Side-chain changes in a minibinder against an LXG domain-containing protein

The target was an LXG domain-containing protein from Bacillaceae.

Target sequence: MTTKLDEKQFELVSQYVGMLDTIEEALNYVEASFTDLSKTEGDQVLSDVFMAIGQISESNPLLKELFDEEGIQKALTGFDTVTDQAWKLDRQLDNNEIKQSVVQENLSPAFSTWKTSIEIELKPYLTH

Starting binder sequence: RESSRGEDSEERRELAEEARRELRRRYGELREIIVEEFGEEALREQEKFEELSEEAEELSRRR

In silico complex, binder last:
Amino acid sequence: MTTKLDEKQFELVSQYVGMLDTIEEALNYVEASFTDLSKTEGDQVLSDVFMAIGQISESNPLLKELFDEEGIQKALTGFDTVTDQAWKLDRQLDNNEIKQSVVQENLSPAFSTWKTSIEIELKPYLTH
Amino acid sequence: RESSRGEDSEERRELAEEARRELRRRYGELREIIVEEFGEEALREQEKFEELSEEAEELSRRR
């Protein structure tokens, strides 16, 4: 391992990984909101989750420029499995059954699986 | 008019606000780095997710 990150590159990767943890926690809140009468707060959090997912999607090509490792390249490309699930919600968000099913069965599991894969690849660059 | 019965609902709103605050903080920091390093045109994928985000926000206001 010889790739070294300058200060700005390290900040980019650090904020990227921190965002992944925050998205996962937010998805947990959205999932919990489906079993409670306060589904309105779940929609508010989900709104911000979509913005955050979009930003991860924008960041991935930039991270691909930083790293040559095939494992990292494949993991970054694999985010498509997450965005594919998010798109199932396009024009479906007013259908509570579809929203709950997609978030619980598709989006959240895909994000968790992908998060594990990319964190494994990025870990060497963030440890001290 | 304060009620202990509303405590679970209010607690859930506070948790949502914390989650949103953290998401928005991370979003802002990451966006600033992207724009500074690569320019605003690097945010092309964002437009698609902004539409989904707006749809969810609109539903939360109609309740």

All structures and binding effects described here were predicted by computation, and none is an experimental observation.

The first step, A19F in helix 1 of the binder, was disfavored by the calculation. The alanine had only grazed target V45, whereas the phenylalanine lay against target E25, A26 and Y29. Binder L23 lost its contact with target A26, suggesting that the ring crowded its neighbor. The starting design remained the parent, meaning the best design so far, on which each step was built and against which it was judged.

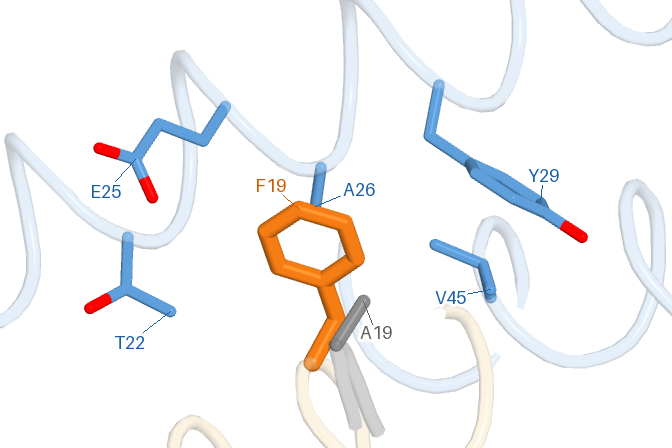
Binder change A19F, with the old side chain in gray, the new one in orange, and target T22, E25, A26, Y29 and V45 in blue. Each close-up shows one of several predicted models, with close polar atoms joined by dashes; the description keeps to bonds found in a majority of the models.

The calculation also disfavored L23F+E57D. Binder L23 had nestled among target T22, I23, A26, D48 and V49; phenylalanine gave up I23, A26 and V49 for M19 and A52, and the salt bridge from binder R24 to target D48 disappeared. Binder residue 57 scarcely reached target S47 in either form, so a poorer fit at position 23 was the likelier cause.

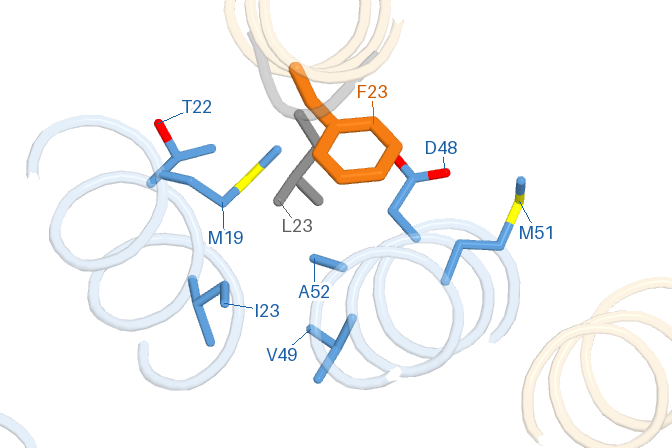
Binder change L23F among target M19, T22, I23, D48, V49 and A52.

A16M+L23K was strongly disfavored. In the parent, binder A16 rested against target Y29 and E41, and L23 occupied a largely nonpolar site. The variant could not be placed reliably on the target. Burying a charged lysine may have been costly, although the bulkier methionine could also have interfered.

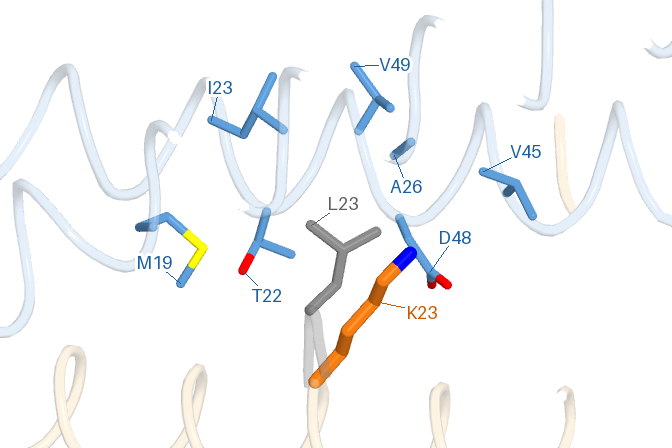
Binder change L23K with target T22, I23, A26, D48 and V49.

Q46F, in the loop between the binder's helices, was disfavored by the calculation. The glutamine had hydrogen-bonded to the backbone of target M51 and Q55 while lying against G54. A phenyl ring cannot make such bonds, a plausible explanation, but the new complex was too uncertain to inspect.

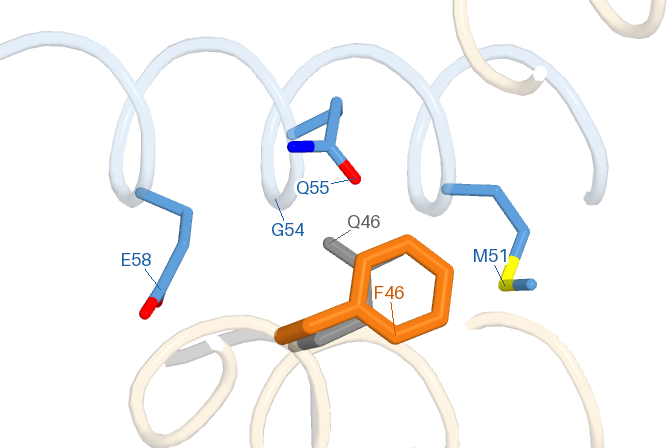
Binder change Q46F near target M51, G54, Q55 and E58.

The next step, L23K+F38L, was strongly disfavored. It altered both the leucine's nonpolar site and the contact of binder F38 with target L62, and no dependable binding arrangement emerged. Both large setbacks so far shared L23K, which cast suspicion on the lysine without isolating it.

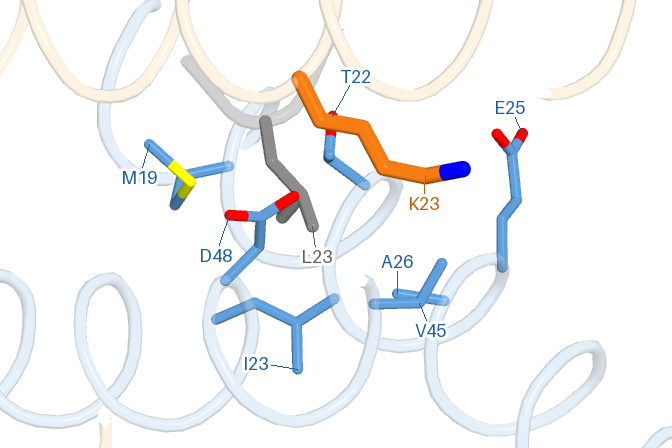
Binder change L23K beside target M19, T22, I23, A26 and D48.

R12M left the calculation essentially indifferent, and the parent was kept. The arginine had contacted target Y29, formed a salt bridge with D36 and hydrogen-bonded to S38, whereas methionine simply leaned on target K39. Binder R26 gained hydrogen bonds to target T22 and the G18 backbone, so the arginine's contacts were apparently either dispensable or offset.

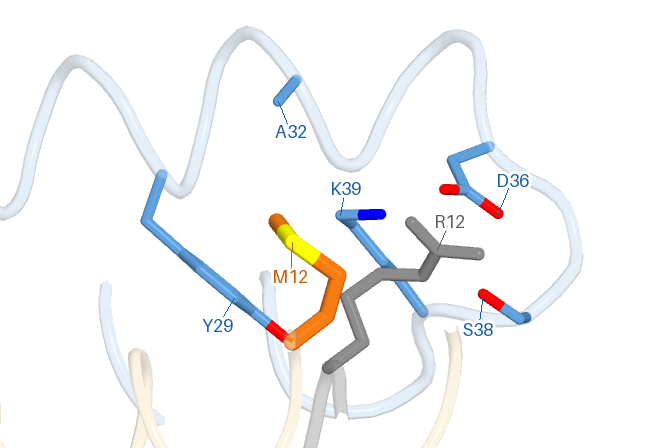
Binder change R12M with target Y29, D36, S38 and K39.

R12N+E55W was likewise neither favored nor disfavored, and was not retained. Binder N12 hydrogen-bonded to target S38 and K39. In helix 2, W55 spread along target R91 to D94, removing a negative charge near target D90 but also a hydrogen bond to the R91 backbone. The salt bridge from binder R13 to target E41 was lost too, and gains and losses may have canceled.

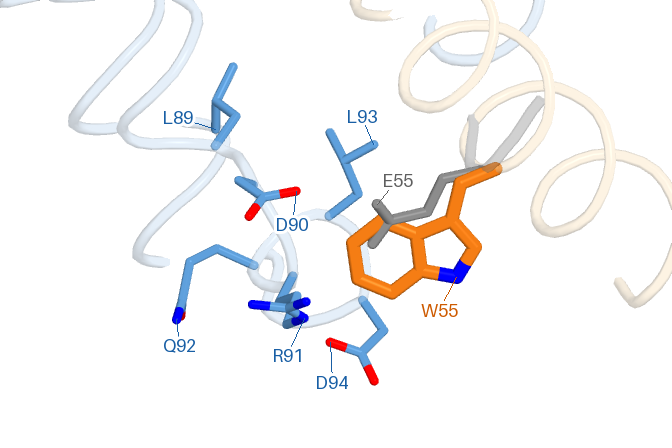
Binder change E55W alongside target L89 through D94.

The calculation disfavored R20W. Binder R20 had stretched across target Q44, V45 and D48, hydrogen-bonding to the Q44 backbone and pairing with the D48 carboxylate. The variant's position on the target was unresolved, but a rigid, neutral indole would be a poor substitute for a flexible cation at this acidic site.

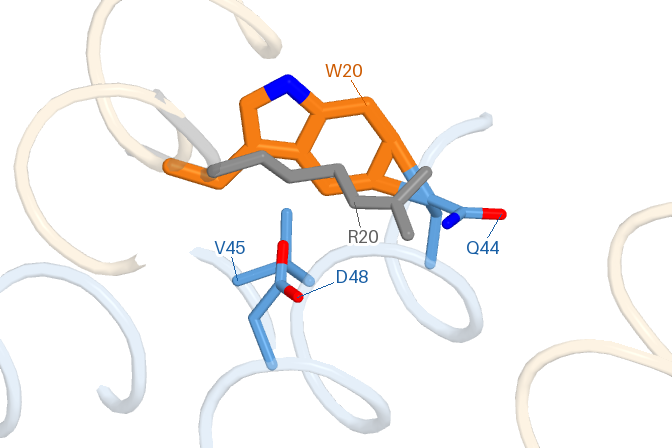
Binder change R20W facing target Q44, V45 and D48.

R24F+E37N was disfavored as well. Binder R24 had also formed a salt bridge with target D48, while E37 only brushed target K8. Loss of that bridge was the more obvious liability, although without a trustworthy structure or separate variants the two changes could not be disentangled.

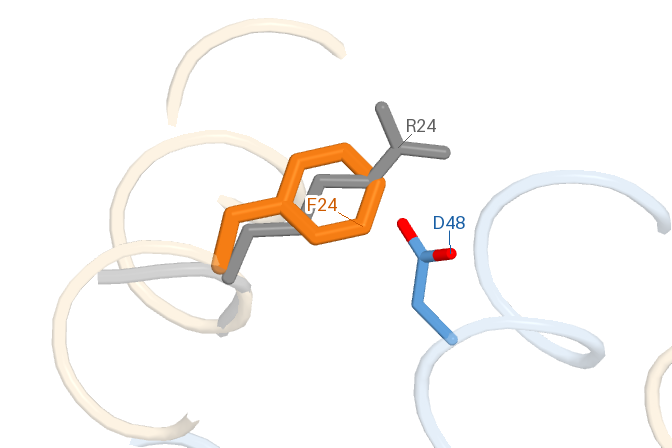
Binder change R24F next to target D48.

Y27F+E29V made no appreciable difference, so the parent stood. Binder F27 kept the tyrosine's contacts with target M51 and Q55 and added a backbone hydrogen bond to Q55. Binder V29 still touched target Q15 but no longer hydrogen-bonded to it. Neither the hydroxyl nor the carboxylate appeared essential.

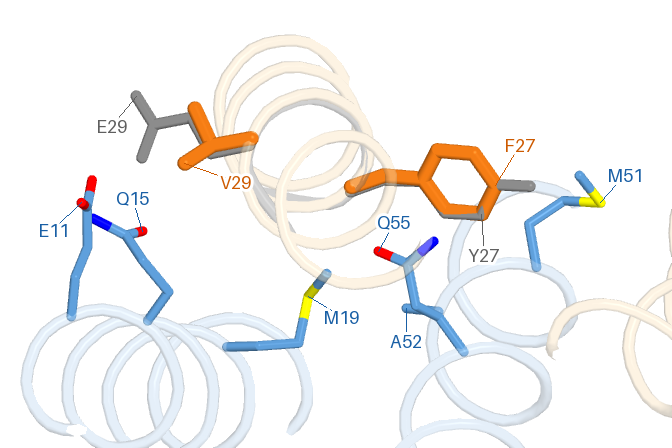
Binder changes Y27F+E29V with target Q15, M51 and Q55.

L52R, in helix 2, was disfavored by the calculation. The leucine had sat against target F50, W87 and D90, and arginine retained only W87. It formed no salt bridge with D90, suggesting that this aromatic patch was better served by nonpolar contact than by a positive charge.

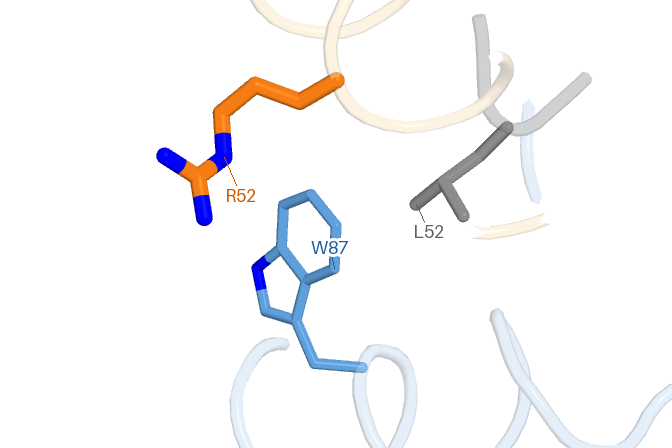
Binder change L52R near target W87, with the old binder laid onto the new pose.

Back in helix 1, L23Y was disfavored. No reliable complex was obtained to show what replaced the leucine's contacts with target I23, A26 and V49. Together with the earlier phenylalanine variant, the result suggested that the site did not readily accommodate an aromatic ring.

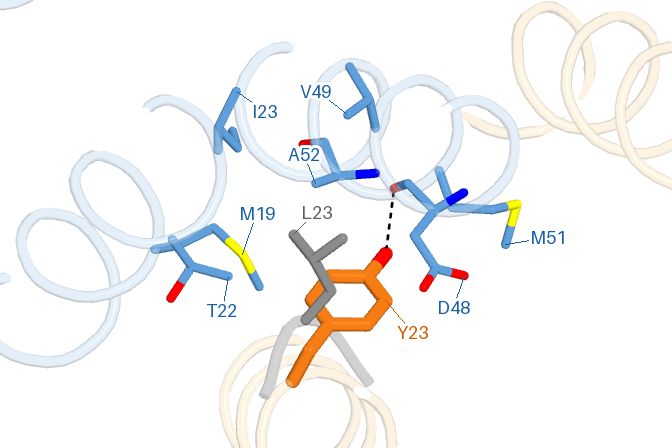
Binder change L23Y among target M19, T22, I23, D48 and V49.

L52M was strongly favored by the calculation and became the new parent. Methionine preserved the contacts with target F50, W87 and D90 and additionally reached L89. Its unbranched, flexible side chain probably extended farther into the patch than leucine, without the charge that arginine had brought. Elsewhere, binder K48 moved from target W87 to D90, binder R26 gained hydrogen bonds to target G18 and T22, and binder Q46 lost its bond to the target M51 backbone.

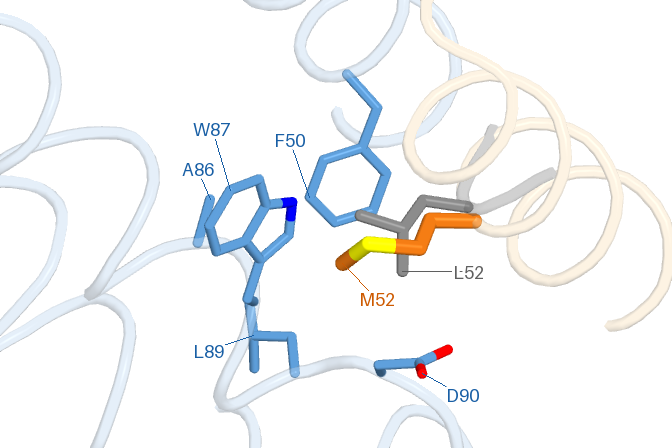
Binder change L52M with target F50, A86, W87, L89 and D90.

On this parent, F38Y was disfavored. The phenylalanine had touched target L62 and L66, but tyrosine kept only L62. The added hydroxyl may have been unwelcome against a leucine surface, whose side chains offer no hydrogen-bonding partner.

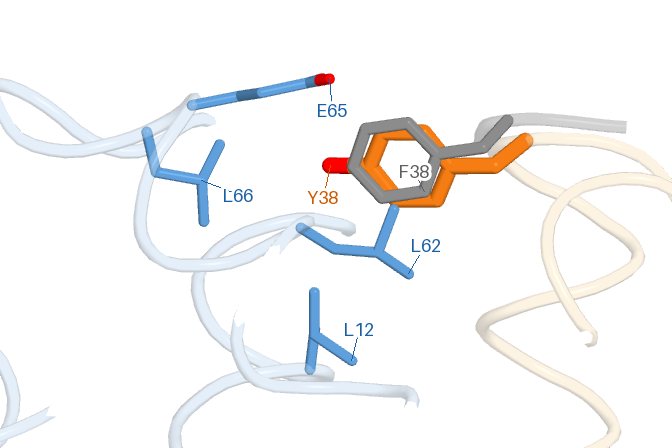
Binder change F38Y near target L12, L62, E65 and L66.

The calculation strongly disfavored A19L+Q46I. Like phenylalanine before it, binder L19 spread onto target E25, A26 and Y29 while binder L23 lost contact with A26. Binder I46 held on to target G54 and E58 but not S57. Crowding in helix 1 and a branched, nonpolar residue in the loop could both have contributed.

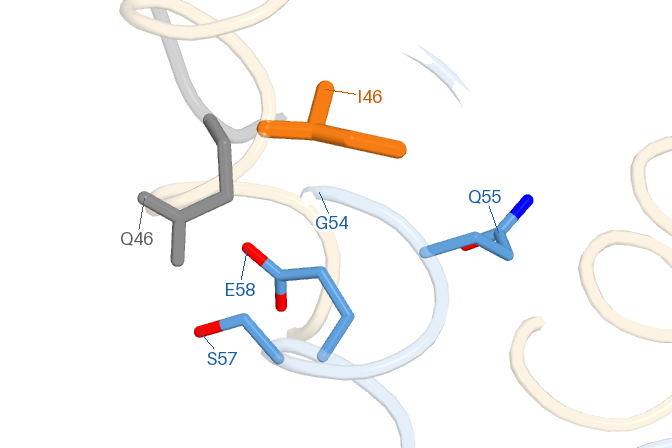
Binder change Q46I beside target G54, Q55, S57 and E58.

D8S+M52L was also strongly disfavored. Binder residue 8 made no persistent target contact in either form. The restored leucine touched target F50 and A86 but not W87, L89 or D90, and binder K48 lost its salt bridge to D90. This mirrored the gain from L52M, although an effect of D8S could not be excluded.

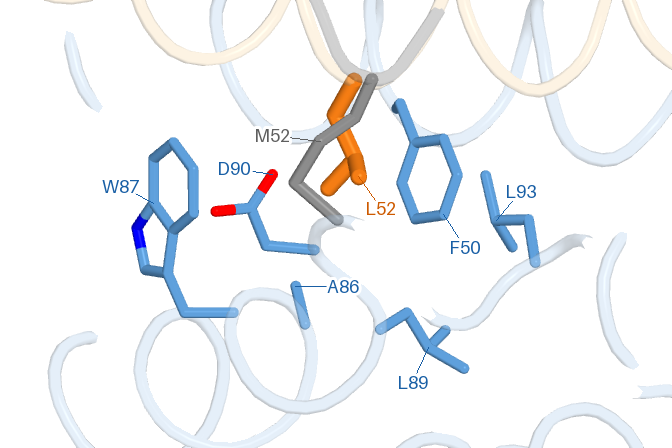
Binder change M52L with target F50, A86, W87, L89 and D90.

S53A was strongly disfavored by the calculation. Alanine maintained the contacts with target S47 and M51, including a hydrogen bond from its own backbone, but lacked the serine hydroxyl that had bonded to the side chain and backbone of S47. Because the change was made alone, it pointed to those hydrogen bonds as an important anchor for helix 2.

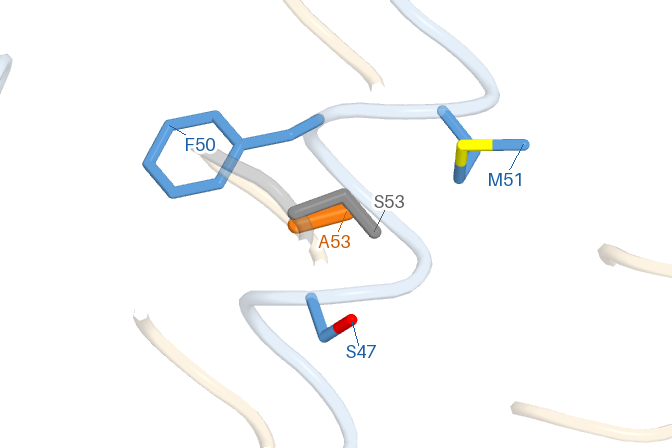
Binder change S53A facing target S47, F50 and M51.

The pair R44A+E57D was disfavored. Before and after, binder residue 44 made only glancing contact with target E58, as did binder residue 57 with target S47. The contacts did not explain the outcome.

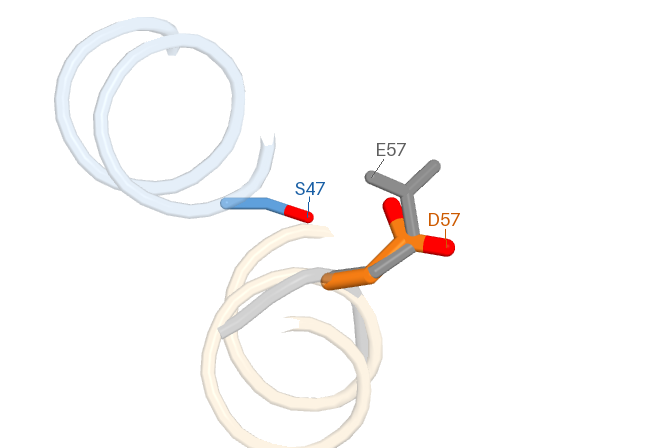
Binder change E57D next to target S47.

The calculation favored S4F+E45Q, and both changes were carried forward. Binder residue 4 had no lasting target contact before or after. Binder E45 had hardly met target E58, whereas Q45 bonded to it through the binder backbone, perhaps because removing a negative charge let the loop approach. Binder R26, R31 and E37 also gained contacts with target T22, Q55 and Q9, respectively. Neither change was tested alone, so the benefit belonged to the pair.

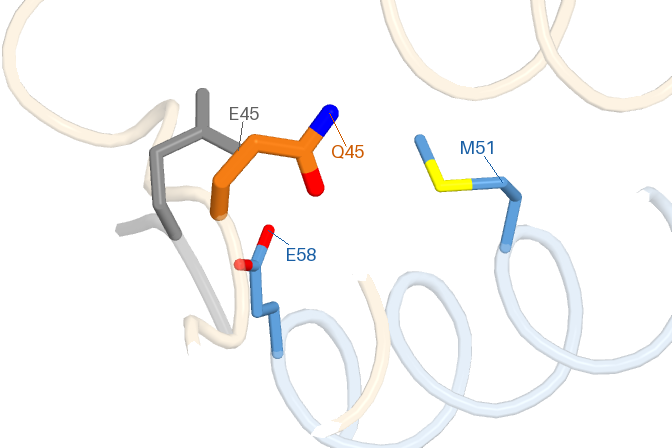
Binder change E45Q near target M51 and E58.

The best design overall was S4F+E45Q+L52M, which was strongly favored over the starting design and had a confidently predicted interface.

Final binder sequence: RESFRGEDSEERRELAEEARRELRRRYGELREIIVEEFGEEALRQQEKFEEMSEEAEELSRRR

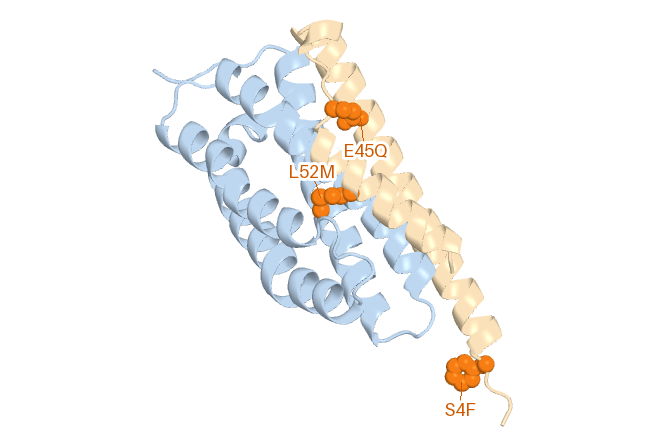
The final complex, with the target in pale blue, the binder in pale orange and the side chains changed by S4F+E45Q+L52M as orange spheres.

Taken together, the predictions favored a binder that combined closely fitted nonpolar side chains with a few polar anchors. The clearest preferences were in helix 2: a flexible methionine at binder position 52 against target F50, W87 and L89, and a serine at 53 to hydrogen-bond with target S47. In helix 1, they favored leucine at 23 among target I23, A26 and V49, a small residue at 19 beside it, and phenylalanine at 38 against target L62 and L66. Target D48 was best met by arginine at binder position 20 and probably also at 24. In the loop facing target E58, glutamine was preferred at 46 and, less certainly, at 45. Binder positions 12, 27, 29 and 55 tolerated the replacements tried, with no net gain.

The predictions argued against bulk at binder position 19, an aromatic ring or probably a charge at 23, a hydroxyl on the ring at 38, large nonpolar residues at 46 and arginine at 52. They also argued against removing the hydroxyl at 53 or the positive charges facing target D48.